Designing a minibinder against V-type ATP synthase subunit F

The target is subunit F of a bacterial V-type ATP synthase, a rotary enzyme that couples ion flow across a membrane to ATP chemistry. The site considered here spans helices, strands and nearby loops, and includes aromatic, aliphatic and charged side chains.

The target sequence is MKLAIIGERDFIWGFKGVGFSIFPVSDSSQVARALDAIGKGDYSLVYITETFAKAFLEKIDEVSKMAKVDITIIPGIQEKKLGLEKLRKIAIRAVGADIFSESQGVG

The binder, 66 residues long with two helices, starts as LNLNSGGPITPRRRRLIEAQLPKFRKYLRILEDEAKNGSPETRVRAKIGIEFVEAIIEALEEELKN

The predicted pose of the binder on its target:
């Protein structure tokens, strides 16, 4: 049995330690590529977070049927519980780019 | 939450969920330890992860009741 999970990197990366293949995604093109890889793989069970599944329901159904893989939509994280300011500060500091992101705005 | 359709659970899907729940519970225990013993940033991320994994477990356990 080969397992995968598709979703936000910060939430799914640790599943690697319990035997999942992980597909971290942050935009639609990454989701599409992850689903294409699932369709070409030999996975038995794949989880995808609700955040990314909503825009891809038709493709998920197509891949599930063609590859005969069980694709299960699971809840995403509710960003309200993070506090938007705290999450924004973490994202700005993660790549060390906040000086250019904030100072380069024309407004 | 019924995340995998409104239909009744198949025997195959039941077996798959039952085989996976221990993996989710193991990860939850790792996150709980990090939430108590981690650095301040690690504790914040672990608490978010706990909510994420708890929601998954709850959804899968609810499906097993159908």
């Amino acid at each position: 049995m080969k397992l995968a999970i598709i979703g936000e990197r910060d939430f799914i990366w640790g599943f690697k330690g319990v035997g999942f293949s992980i597909f971290p995604v942050s935009d639609s093109s990454q989701v599409a590529r992850a689903l294409d890889a699932i369709g070409k793989g030999d996975y038995s069970l794949v989880y995808i977070t609700e955040t990314f599944a909503k825009a891809f329901l038709e493709k998920i159904d197509e891949v599930s049927k063609m590859a005969k893989v069980d694709i299960t939509i699971i809840p995403g994280i509710q960003e309200k519980k993070l506090g938007l300011e705290k999450l924004r500060k973490i994202a700005i500091r993660a790549v060390g780019a906040d000086i250019f992101s904030e100072s380069q705005g024309v407004g | 939450l019924n995340l995998n359709s409104g239909g009744p659970i198949t025997p195959r899907r039941r077996r798959l969920i039952e085989a996976q729940l221990p993996k989710f519970r193991k990860y939850l225990r790792i996150l709980e330890d990090e939430a108590k013993n981690g650095s301040p940033e690690t504790r914040v991320r672990a608490k978010i992860g706990i909510e994420f994994v708890e929601a998954i477990i709850e959804a899968l356990e609810e499906e097993l009741k159908n």

All structures and outcomes below come from computation, and none has been measured in the laboratory. Substitutions are always in the binder, and each variant is compared with the baseline, the best design up to that point. The first baseline is the starting design, which the modelling cannot place reliably on the target.

What happens when N4H, in the binder's opening loop, is combined with L60I, in its second helix? Neither original residue has a contact that can be trusted. The variant is predicted to bind about as well as the baseline and is set aside. Its position on the target remains uncertain, so little can be learned about either side chain.

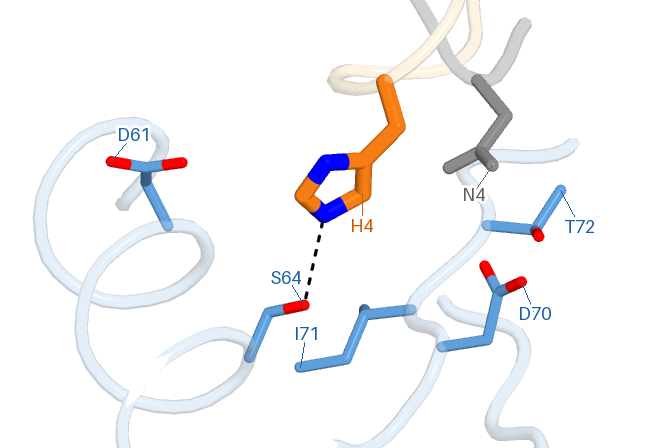
N4H near target D70, I71 and T72, with the old side chain in gray, the new one in orange and target residues in blue. Only one of the repeated predictions is pictured each time, with dashes for its possible hydrogen bonds; the discussion ignores those that don't recur across predictions.

How does I56V, in the second helix, fare? With the baseline's placement unsettled, I56 has no known partner. The substitution is predicted to weaken binding and is dropped. Valine offers less hydrophobic surface than isoleucine, but there is still no dependable model of the complex to show whether that is the cause.

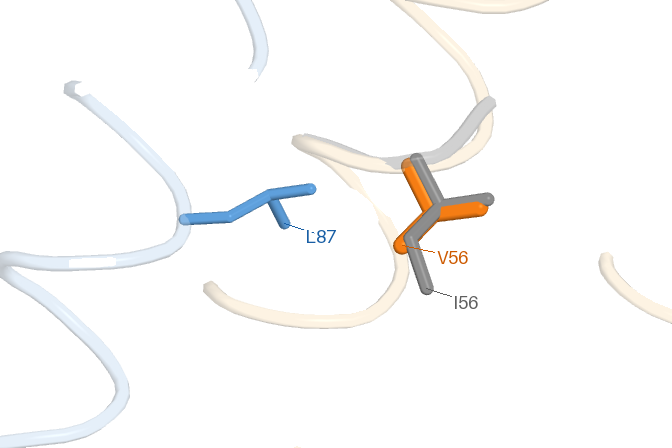
I56V near target L87, with the old binder laid onto the new pose.

What do R13I and L16F do together in the first helix? They replace a charged residue and an aliphatic one, neither with established contacts. This variant is predicted to bind worse, and the starting design stays. The helix becomes more hydrophobic without finding a definite seat on the target, and the loss cannot be assigned to either substitution.

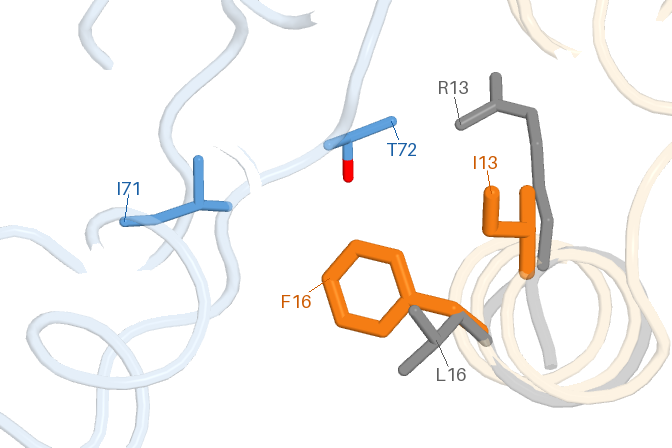
R13I and L16F near target I71 and T72, with the old binder laid onto the new pose.

And if L16P in the first helix is paired with F52L in the second? Again, what the old residues touch is unknown. The pair is predicted to impair binding and is discarded. The placement is still unresolved. Proline lacks the backbone NH that helps hold a helix together, which may contribute, although F52L could also be responsible.

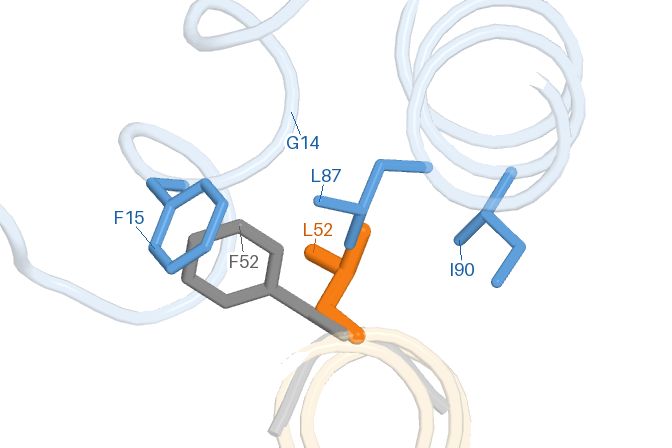
F52L near target G14, F15, L87 and I90, with the old binder laid onto the new pose.

What does L60H do on its own? L60, toward the end of the second helix, has no reliable contact. The variant is predicted to bind better and becomes the baseline. The binder now takes up a credible position, with H60 resting against target Y47 and forming a hydrogen bond to it. A tyrosine presents both a ring and a hydroxyl, and histidine can engage both. That probably helps fix the binder's orientation in a way that neither leucine nor isoleucine can.

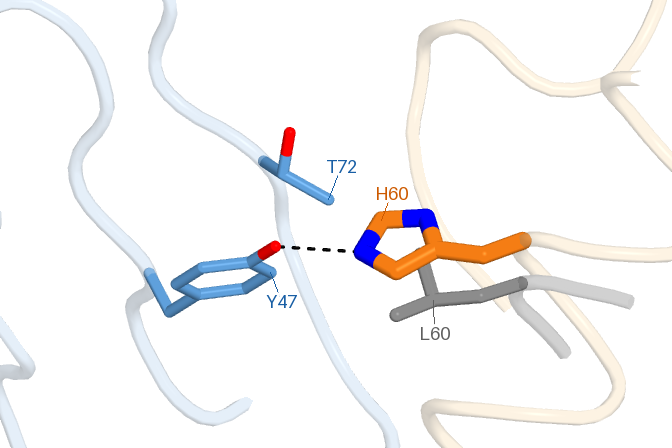
L60H with target Y47 and T72.

What comes of F24M in the first helix? Binder F24 lies against the aromatic target residues F15, F20 and Y47. The substitution is predicted to strengthen binding greatly and is carried forward. M24 keeps the contacts with F15 and Y47, and the binder shifts so that its Q20 packs against Y47 and hydrogen-bonds to it. Flexible methionine may let the helix settle among the target's rings in this setting, so the gain could come from the overall fit more than from the side chain's own contacts.

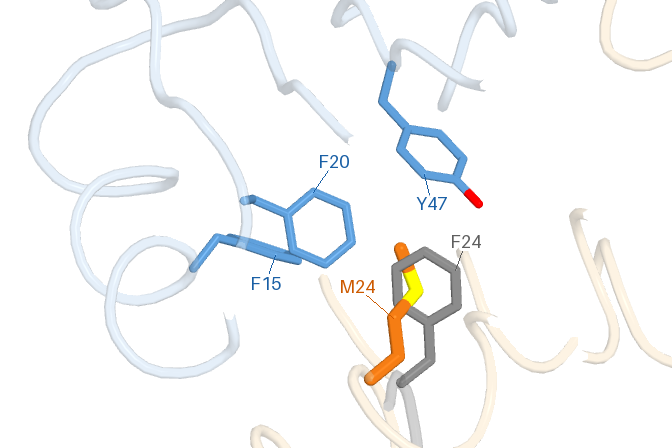
F24M with target F15, F20 and Y47.

What is the effect of Q20A together with F52K? Besides its hydrogen bond to target Y47, Q20 in the first helix packs against that residue and target L3 and L45. F52 in the second helix covers target F15, I74 and I77. The variant is predicted to bind better, so both substitutions join the baseline. A20 only grazes target M1, L3, L45 and Y47, while K52 lies along target F11 and I77, as lysine's long hydrocarbon stem allows. The binder moves, bringing its L16 onto target L45. A smaller residue at position 20 may make room for this, but the credit cannot be divided between the two substitutions.

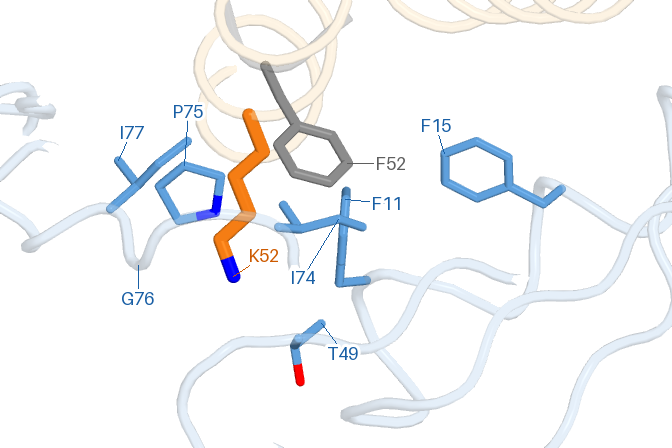
F52K with target F11, F15, I74 and I77 among the surrounding residues.

Does it matter if M24F restores the original phenylalanine while K52L removes a charge? In this baseline M24 touches target F15, F20 and Y47, and K52 touches target F11 and I77. Predicted binding is essentially unchanged, and the baseline stands. F24 meets the same rings as methionine, L52 reaches target F11, I74 and P75, and a shift puts binder I48 against F11. Methionine's earlier advantage may depend on its neighbors, or the two substitutions may offset each other.

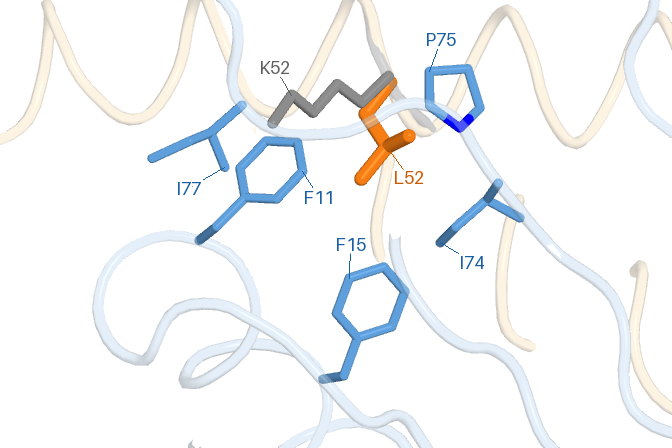
K52L with target F11, F15, I74, P75 and I77.

How does the binder respond to K23R and V53A? K23 in the first helix lies across target L3 and F20, and V53 in the second just brushes target F11 and F15. Together the substitutions are predicted to weaken binding, and neither is kept. R23 still touches target L3 and adds a hydrogen bond to the backbone of target V18, but it leaves F20. A53 makes no lasting contact, and as the binder shifts, its M24 comes away from target Y47. The new hydrogen bond apparently does not make up for the lost packing.

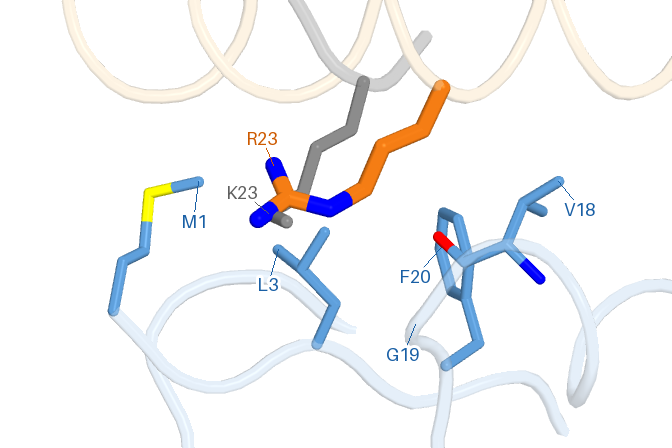
K23R with target M1, L3, V18, G19 and F20.

What follows from placing two aromatic residues in the first helix, through A20F and I30Y? A20 makes only light contact with target M1, L3, L45 and Y47, and I30 with target V18. The variant is predicted to bind much worse and is rejected. The new phenylalanine does pack against target L3, F20, L45 and Y47, while Y30 finds no steady partner. However, the binder is displaced: its L16 loses target L45, its K23 loses target F20, and its M24 loses target Y47. The ring at position 20 may prop the helix away from the surface, though I30Y could share the blame.

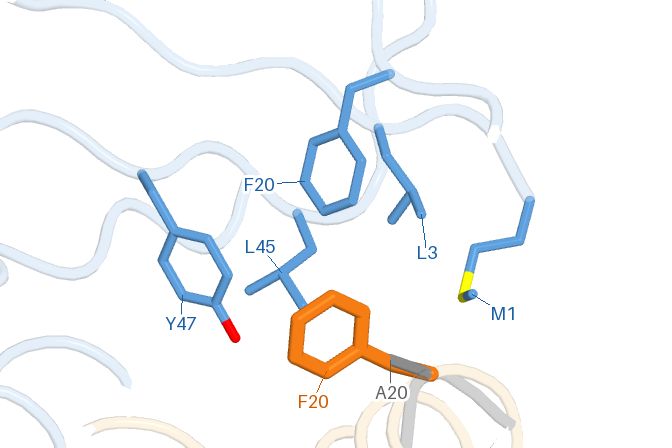
A20F with target M1, L3, F20, L45 and Y47, with the old binder laid onto the new pose.

What about R13K and Y27W, which each stay within a chemical family? In the first helix, R13 forms a salt bridge with target D70 and a hydrogen bond to target T72, and Y27 sits on target G14, F15 and V18. The pair is predicted to impair binding severely, so the baseline is retained. K13 still touches D70 but makes neither polar interaction, although binder R12 takes up a salt bridge with D70 in the shifted complex. W27 has the same partners as tyrosine. Arginine's branched tip can reach neighboring acceptors more readily than lysine's amine, which is a plausible explanation, but tryptophan's bulk cannot be ruled out.

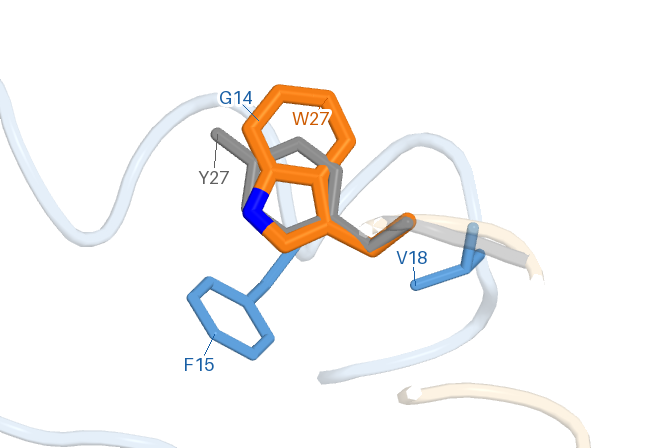
Y27W with target G14, F15 and V18, with the old binder laid onto the new pose.

Where does H60V lead? H60 both packs against target Y47 and hydrogen-bonds to it. With valine there, the binder is predicted to bind far worse, and histidine stays. V60 scarcely reaches Y47 and cannot form a side-chain hydrogen bond. The binder shifts and its K23 meets target V18, evidently without compensating. As the only substitution in this variant, H60V supports the inference that the histidine–tyrosine pairing anchors the second helix.

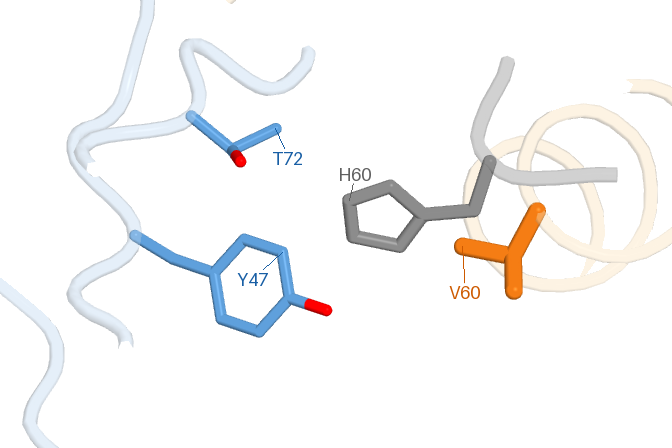
H60V with target Y47 and T72.

How do K26I and R45P affect the complex? K26 in the first helix rests on target V18, and R45 in the second makes glancing contact with target D10. The combination is predicted to weaken binding and is not adopted. I26 still rests on V18, P45 has no steady contact, and after a shift binder K23 also packs against V18 and hydrogen-bonds to its backbone. These contacts do not clearly explain the loss. Proline may disturb the second helix, or the positive charge near D10 may be missed.

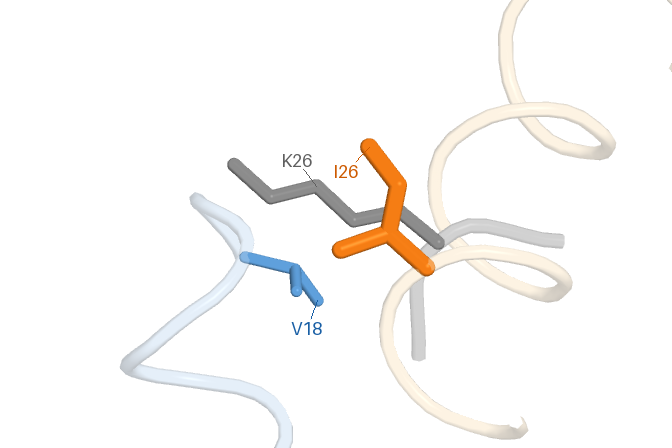
K26I with target V18.

What do L3Y and R12K bring? Binder L3, in the opening loop, has no persistent partner, while R12 in the first helix hydrogen-bonds to the backbone of target K68. The variant is predicted to bind much as before, leaving the baseline in place. Y3 also stays free of the target, K12 only skims K68, and a shift brings binder R13 against target A94. The backbone hydrogen bond seems dispensable, at least in this combination.

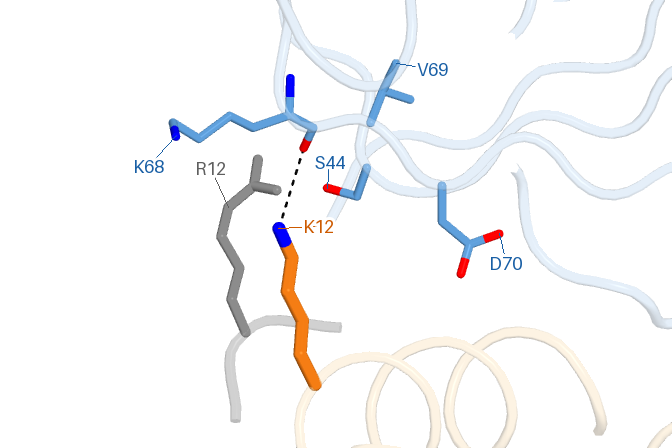
R12K with target S44, K68, V69 and D70.

What happens at the binder's very tip with L1Q? L1 nestles against target L57, I73, V95 and G96. The substitution is predicted to neither strengthen nor weaken binding appreciably, and leucine remains. Q1 makes no lasting contact, and the binder adjusts its position. Chain ends are often mobile, so the leucine's packing may be worth less than a single structure suggests.

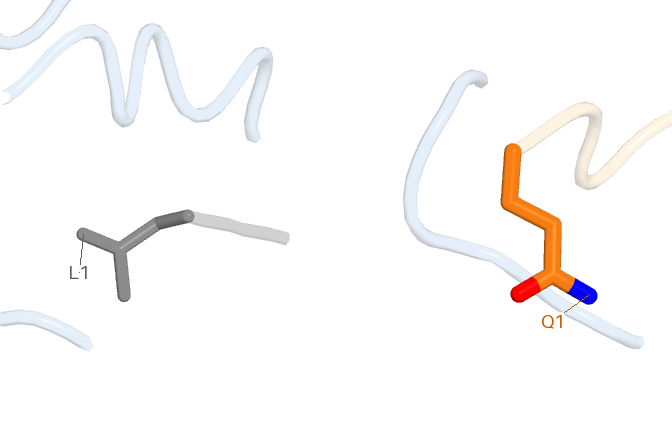
L1Q, with the old binder laid onto the new pose and no target residue close enough to be drawn.

What does G49M do in the second helix? G49, with no side chain, is only marginally in touch with target F11. Predicted binding stays about level, and the substitution is not taken up. M49 packs against F11, and the binder moves so that its K52 hydrogen-bonds to the backbone of target E79. The contacts do not explain why these additions bring no clear gain.

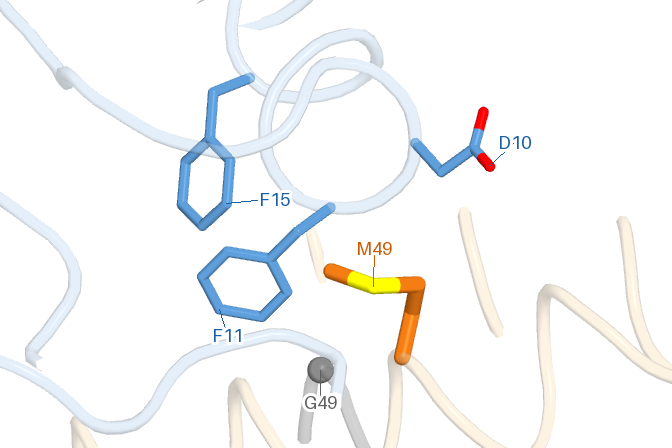
G49M with target D10, F11 and F15.

The best design overall carries Q20A, F24M, F52K and L60H. It is predicted to bind far better than the starting design, and its interface is modelled with confidence. Its sequence is LNLNSGGPITPRRRRLIEAALPKMRKYLRILEDEAKNGSPETRVRAKIGIEKVEAIIEAHEEELKN

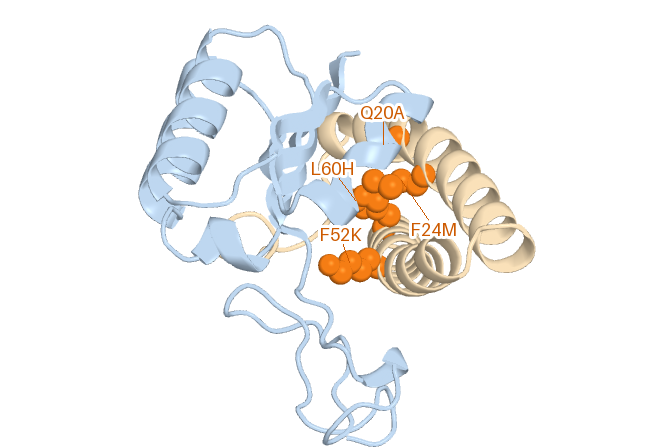
The whole final complex, with the target in pale blue, the binder in pale orange and the side chains that differ from the start as orange spheres.

The predictions favor a binder that covers the target's hydrophobic surface and makes well-placed polar contacts along it. The clearest preferences center on target Y47. Histidine at binder position 60 packs against it and hydrogen-bonds to it, which short aliphatic residues cannot match. Methionine at position 24 fits among target F15, F20 and Y47, although phenylalanine is tolerated when accompanied by leucine at 52.

Support for the other positions comes mostly from paired substitutions and modelled contacts, so it is less certain. On the first helix, the favored design has arginine at 13 for target D70 and T72, leucine at 16 for target M1, S44 and L45, and a small residue at 20. Lysines at 23 and 26 lay their stems on target L3 and F20 and on target V18, respectively, and tyrosine at 27 covers target G14, F15 and V18. On the second helix, a side chain with a hydrocarbon stretch at 52 meets target F11, and isoleucine at 56 meets target I74. Positions 1, 3, 12 and 49 appear more forgiving.

The predictions argue against valine at 56 or 60 and, more tentatively, against a bulky ring at 20, the loss of arginine at 13 and proline within either helix. They also discourage trading the packing of the first helix on target L45, F20 and Y47 for a new contact elsewhere.